Mutating a minibinder against a bacterial thioredoxin-like protein

A loop methionine, ringed by side chains of the starting minibinder, is the landmark of this site on a bacterial thioredoxin-like fold domain-containing protein. However plausible they look, all structures and binding effects here are computed, not measured.

Target: MTSNGSIHIEIIHQGDHCASCQYMADAVEEVIPKYNDSIRFTKVEYTKSKVHARRFYDLSVSLYGEEELKKRMRCAPIPSLFIDGELIFDVIPPRDELINAIDSAFKKCGISAL

Starting binder: QLSEEEFEEAMRNFAAFMILFQVELEENPPEDAKPAILELFEEFKKRIGNEELFEELEEEFEEIDPEDEDFEEKALEMMQRFFERFLELRRRR

The predicted pose of the binder on its target:
């Protein structure tokens, strides 16, 4: 049985040298148990996986467009937190702000999935 | 060799370079991907504060034969080694 949450949290992550990446991931890990198995959490480690590099590209293009990436090297912030493909935080959020954002995402999903 | 601010800006540019590099490898046959990536090298050399390191990377990439069946694998392995060397720019201060 695979655990697929009703929302997908993604963090743009560049590995062990990135303390802020680790702190943002820790913040998510601390709140996930509150939601049982309803959250799929992915660390998008673009330096270590072709799939994650592609995902980072796709999210960056979704934010700013392909031209901004190719011409001005503008990609999604590192670290940053996406919920269901939408940028929610570009800084490490306080616990209450993170919970509020997750609750809001479930509210949107619940309205659609009921 | 780079200040904290210079390194952070260089890392942002490097992240863009890496994902553009990866997408070129995925979307194009090696014969077309290789020259497109060499153009990316020219764009990024001027933005990264260590042109000599990028020239070394470019020379290594030029040696990878686009007719090689392992072209993509070799290009990605090269980029991983380069990333680790790039991280050292901050530590050499």
């Amino acid at each position: 049985m695979t655990s697929n949450g009703s929302i997908h949290i993604e963090i743009i992550h560049q590995g062990d040298h990135c303390a802020s990446c680790q702190y943002m991931a820790d913040a998510v890990e601390e709140v996930i148990p509150k939601y049982n198995d309803s959250i799929r959490f992915t660390k998008v480690e673009y330096t270590k996986s072709k799939v994650h590099a592609r995902r980072f590209y796709d999210l960056s293009v979704s934010l700013y467009g392909e031209e901004e990436l190719k011409k001005r090297m503008r990609c999604a912030p590192i670290p940053s937190l996406f919920i269901d493909g939408e940028l929610i935080f570009d800084v490490i959020p306080p616990r209450d702000e993170l919970i509020n954002a997750i609750d809001s995402a479930f509210k949107k999903c619940g309205i659609s999935a009921l | 060799q780079l200040s904290e601010e210079e390194f952070e800006e260089a890392m942002r540019n490097f992240a863009a370079f890496m994902i553009l590099f990866q997408v070129e490898l995925e979307e194009n046959p090696p014969e077309d991907a290789k020259p497109a990536i060499l153009e990316l090298f020219e764009e990024f050399k001027k933005r990264i504060g260590n042109e000599e390191l990028f020239e070394e990377l470019e020379e290594e990439f030029e040696e990878i034969d686009p007719e090689d069946e392992d072209f993509e694998e070799k290009a990605l392995e090269m980029m991983q080694r380069f990333f680790e060397r790039f991280l050292e720019l901050r530590r050499r201060r």

The starting binder is the first lead. Mutated residues are always the binder's, and the residues they touch are the target's.

1. Q: What happens when Ile19 (helix 1) and Phe83 (helix 4) both change to Leu? Ile19 rests against Ala53, Phe56, Tyr57 and Leu69, and Phe83 against His17 and Thr47. A: The result is a far poorer predicted binder. Leu19 loses Ala53 and Leu69, and Leu83 loses His17. Leucine is still hydrophobic, so shape probably matters, though either mutation could be responsible.

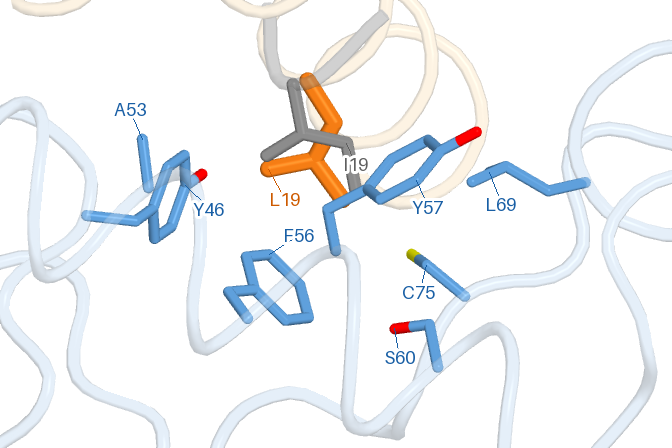
Ile19 to Leu near Ala53, Phe56, Tyr57 and Leu69, with the old side chain gray, the new one orange and target residues blue. Here and below, any dashes link polar atoms that lie close in one sampled model; the text counts only contacts that most of the models share.

2. Q: How about Leu20 to Ser with Arg47 to Tyr? Leu20, in helix 1, touches Leu69 and Lys70, while Arg47, in helix 2, touches Met73. A: The pair ranks about level with the current lead. Ser20 only grazes the target, but Tyr47 lies against Arg72 and Met73, perhaps making up the lost packing.

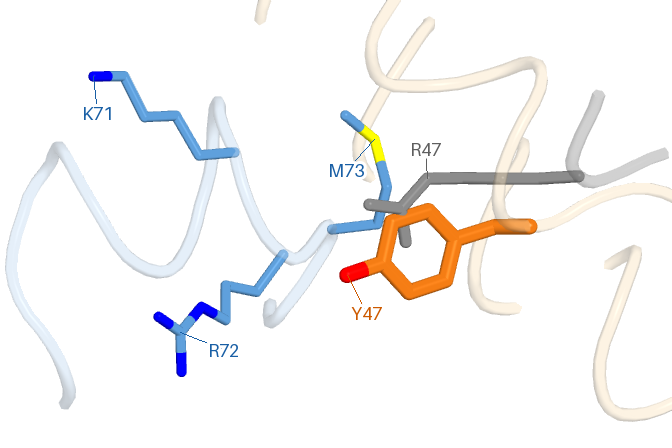
Arg47 to Tyr beside Arg72 and Met73.

3. Q: What do Ala15 to Met and Met18 to Gly do in helix 1? Ala15 sits against Tyr46 and Phe56, and Met18 against Tyr46 and Thr47. A: They bring a large predicted loss. Met15 also reaches Gln14 and Ile78, while Gly18 hardly meets Tyr46. Methionine may crowd a tight spot, or glycine may cost packing and helix stability.

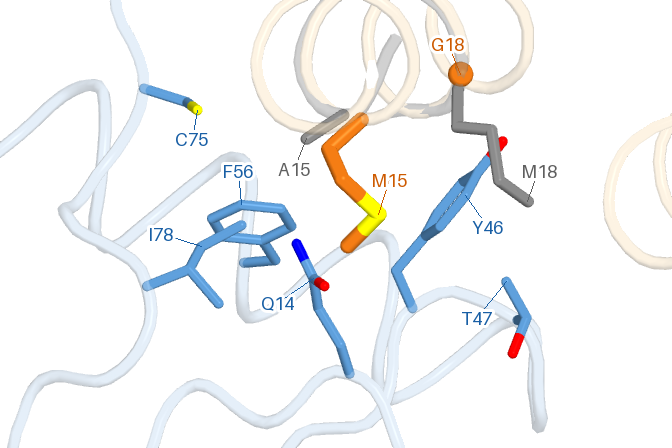
Ala15 to Met and Met18 to Gly near Tyr46, Thr47 and Phe56.

4. Q: And Met18 to Tyr, at that same contact with Tyr46 and Thr47? A: This is a better predicted binder and becomes the current lead. Tyr18 keeps the same partners, so the contacts alone don't explain the gain. A broad, rigid ring may cover them better than a flexible chain.

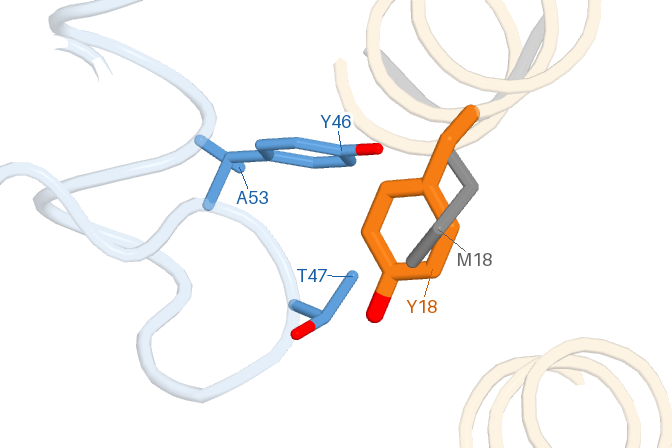
Met18 to Tyr beside Tyr46 and Thr47.

5. Q: Does Glu43 to Asn matter, at a helix 2 position that just brushes Met73? A: The mutation is predicted to be harmless, and the current lead stays. Asn43 makes no lasting contact, as expected at the fringe of an interface.

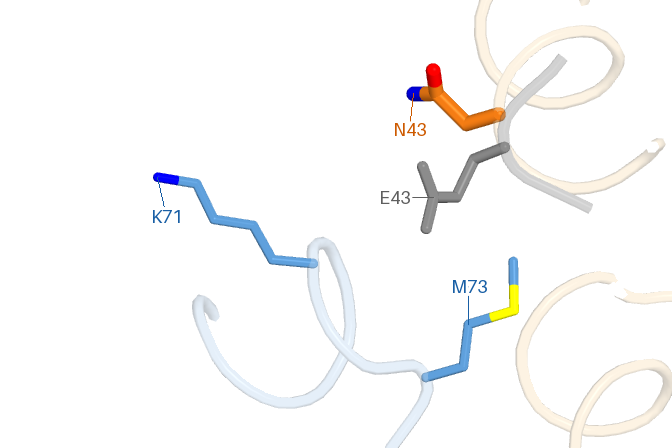
Glu43 to Asn near Lys71 and Met73.

6. Q: What about Arg12 to Gln, where helix 1 skims Cys75? A: The ranking hardly moves, and the mutation is set aside. Gln12 hydrogen-bonds to the backbone of Ala76 and Ile78, while the binder's Leu76 loses the target's Lys50. New hydrogen bonds may do little more than replace those to water.

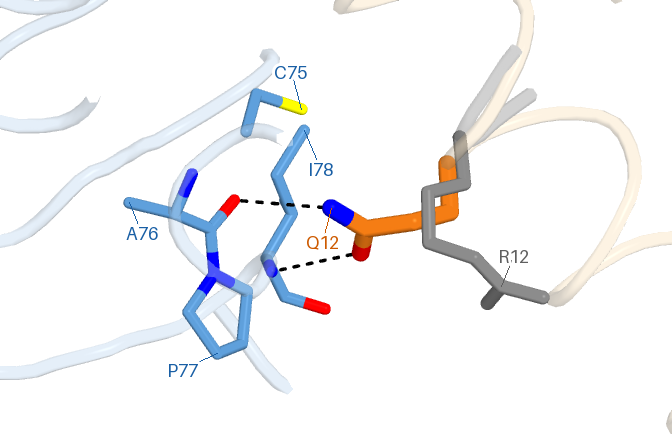
Arg12 to Gln near Cys75, Ala76 and Ile78.

7. Q: What if Arg12 to Gln comes with Gln80 to Leu? Arg12 skims Cys75, and Gln80, in helix 4, hydrogen-bonds to the backbone of Thr47. A: The pair gives a predicted gain, and both mutations join Tyr18 in the current lead. Gln12 forms the same backbone bonds and now lies against Pro77, while Leu80 makes a nonpolar contact with Thr47. Since Gln12 alone changes little, Leu80 probably makes the difference, by itself or in concert with it.

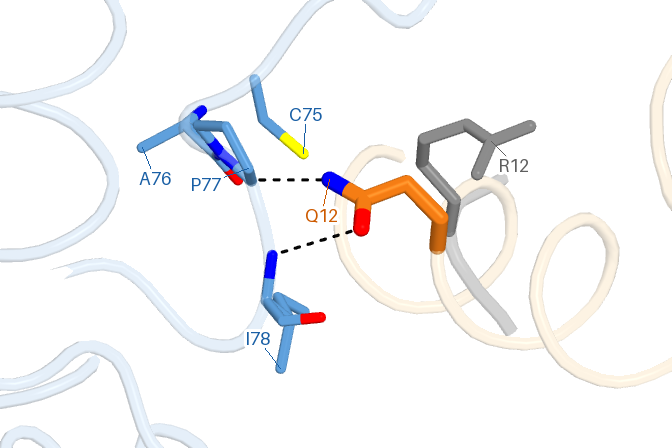
Arg12 to Gln beside Ala76, Pro77 and Ile78.

8. Q: How do Ile19 to Val and Arg47 to Tyr fare together? Ile19 now touches Tyr46, Ala53, Phe56, Tyr57 and Leu69, and Arg47 touches Met73 near the target's Arg72. A: They rank about the same and are not kept. Val19 falls short of Tyr57 and Leu69, while Tyr47 holds Met73 without placing positive charges side by side. The effects may cancel.

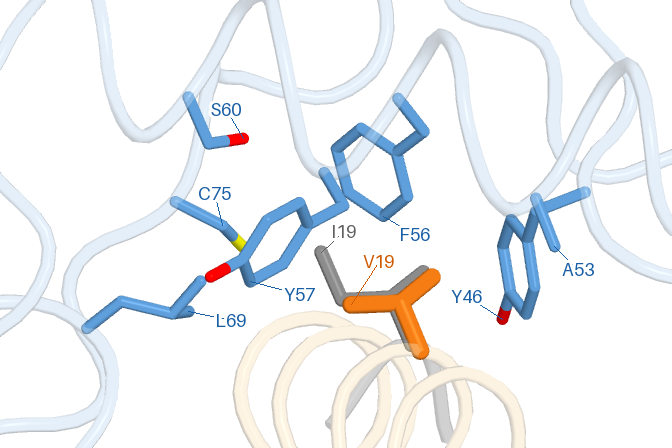
Ile19 to Val near Tyr46, Ala53, Phe56, Tyr57 and Leu69.

9. Q: What comes of Glu43 to Asn with Phe83 to Trp? In the current lead, Glu43 grazes Lys71, and Phe83 meets Gln14 and Thr47. A: This design ranks worse, although Trp83 adds His17. Asn43 only brushes Lys70 and Met73 and was harmless earlier, so the bulkier ring is the likelier cause.

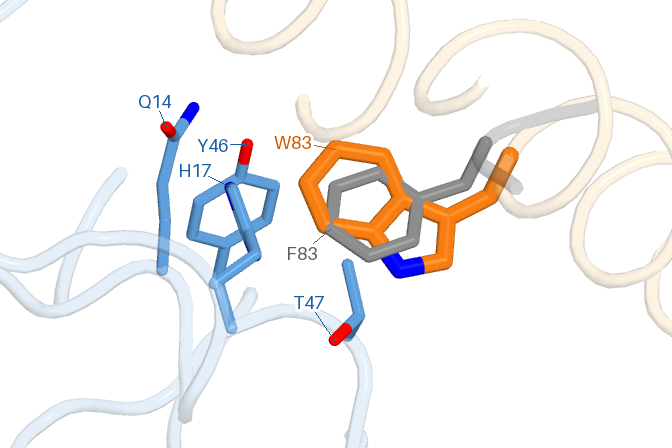
Phe83 to Trp beside Gln14, His17 and Thr47.

10. Q: What about Ala16 to Pro with Arg47 to Glu? Ala16, in helix 1, sits against Met73 and Cys75, and Arg47 against Met73, near Arg72. A: The predicted loss is large. Pro16 keeps its partners, but Glu47 nearly leaves Met73, and the binder's Gln12 loses its grip on the Ala76 to Ile78 loop. Proline lacks the backbone NH a helix needs and may distort this one, though Glu47 could share the blame.

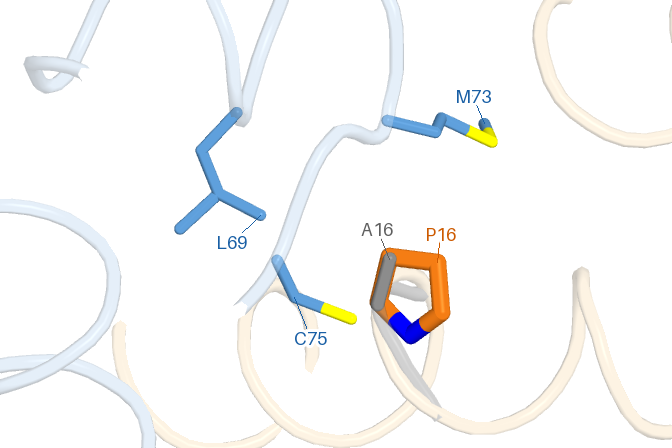
Ala16 to Pro beside Met73 and Cys75.

11. Q: What does Phe83 to Trp do alone, at its contact with Gln14 and Thr47? A: It is predicted to be harmful. Trp83 keeps those partners, but the binder's Leu80 loses Thr47 and its Asn13 loses Met73. The larger ring may nudge the binder out of place.

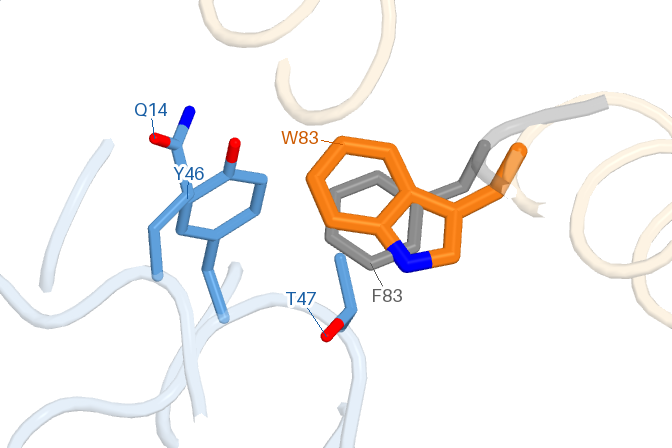
Phe83 to Trp beside Gln14 and Thr47.

12. Q: And Leu87 to Val, where helix 4 meets His17? A: The variant is a poorer predicted binder. Val87 still touches His17, while the binder's Asn13 loses Met73. Valine is shorter and less suited to a helix, either of which could explain the drop.

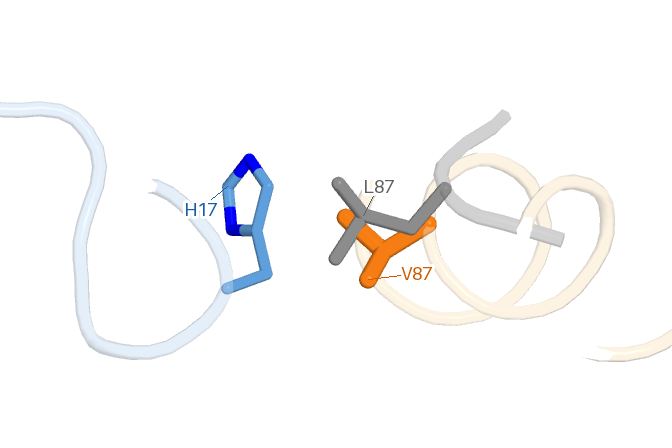
Leu87 to Val beside His17.

13. Q: What does Ile19 to Val do alone, amid Tyr46, Ala53, Phe56, Tyr57 and Leu69? A: It ranks worse than the current lead. Val19 loses Tyr46 and Leu69, probably leaving this hydrophobic patch underfilled. That suggests Tyr47 compensates in trial 8.

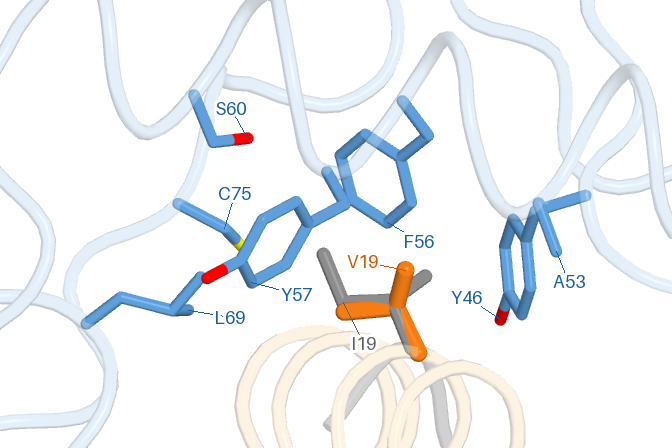
Ile19 to Val near Tyr46, Phe56, Tyr57 and Leu69.

14. Q: What follows from Gln12 to Arg with Glu26 to Arg, both in helix 1? Gln12 bonds to the backbone of Ala76 and Ile78 and touches Pro77, while Glu26 grazes Arg54. A: The design ranks far worse. Arg12 gives up those contacts and only skims Cys75, and Arg26 puts a positive charge near the target's Arg54. Since Arg12 and Gln12 rank alike in trial 6, repulsion is a plausible cause, unless Gln12 matters more alongside Leu80.

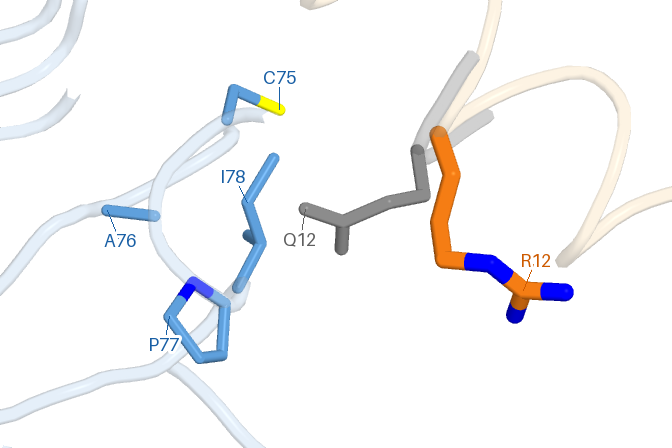
Gln12 to Arg near Cys75, Ala76, Pro77 and Ile78.

15. Q: How does Met11 to Gln fare, where helix 1 leans on the target's Gln14? A: It brings a predicted loss. Gln11 keeps that contact, and the binder's Arg47 gains a backbone hydrogen bond to Arg72, but its Asn13 loses Met73. The cause is unclear, though a nonpolar side chain may sit better here.

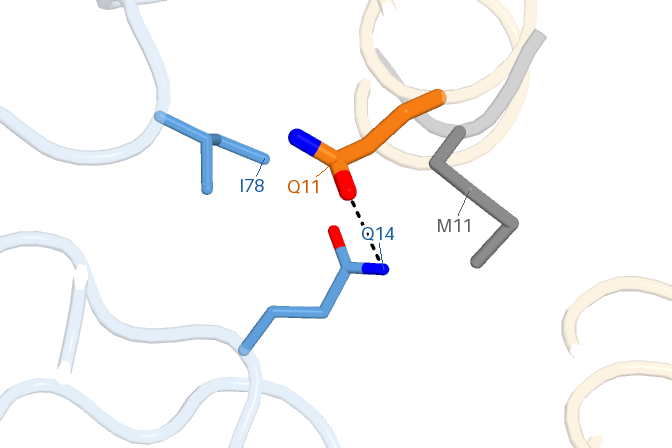
Met11 to Gln near Gln14 and Ile78.

16. Q: What about Ile19 to Val with Gln22 to Met? Ile19 spans the patch from Tyr46 to Leu69, and Gln22, a turn along helix 1, touches Lys50 and Ala53. A: The predicted effect is neutral, so the current lead stands. Val19 retains only Phe56 and Tyr57, and Met22 only Ala53. Since Val19 alone ranks worse, Met22 seems to compensate, perhaps by covering Ala53 with a more hydrophobic side chain.

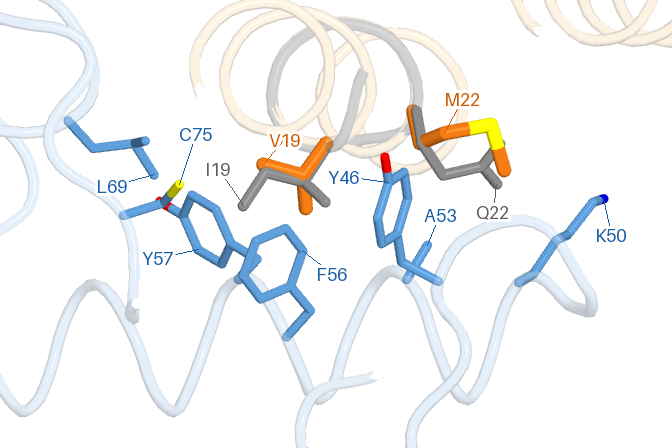
Ile19 to Val and Gln22 to Met near Lys50, Ala53, Phe56 and Tyr57.

The best design is the one from trial 7, carrying Arg12 to Gln, Met18 to Tyr and Gln80 to Leu. It ranks better than the start, and its interface is predicted with confidence.

Final binder: QLSEEEFEEAMQNFAAFYILFQVELEENPPEDAKPAILELFEEFKKRIGNEELFEELEEEFEEIDPEDEDFEEKALEMMLRFFERFLELRRRR

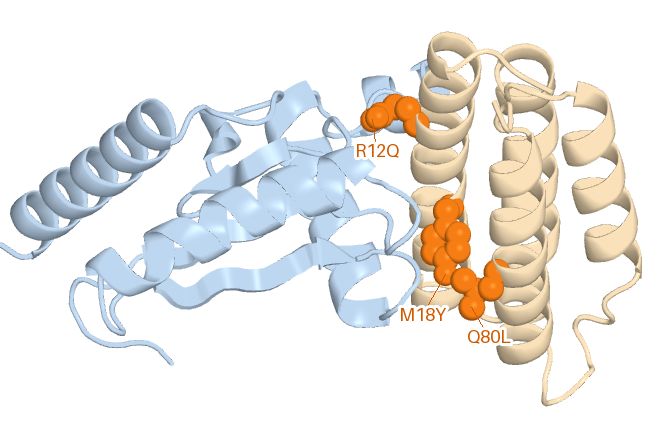
The final complex, with the target pale blue, the binder pale orange and side chains that differ from the start as orange spheres.

What does this target want? The predictions favor a closely fitted hydrophobic face on the binder's helix 1: Ile19 against the patch around the target's Phe56 and Tyr57, an aromatic Tyr18 over Tyr46 and Thr47, and Met11 against Gln14. Small alanines at binder positions 15 and 16 look safest, though both are tested only in pairs. On helix 4, the predictions favor Leu80 and Phe83 against the target's Thr47, and Leu87 against His17.

Around the edge, the binder's Gln12 bonds to the target's loop backbone, with no predicted gain by itself. The binder's Asn13, Phe44 and Arg47 surround Met73, and its Glu27 and Glu72 form salt bridges with Arg54 and Lys50, although most of these go untested.

The predictions argue against Trp83, Val87, Gln11 and an uncompensated Val19 in the binder. Less certainly, they also discourage Leu19 with Leu83, glycine or proline within helix 1, and positive charge facing the target's Arg54.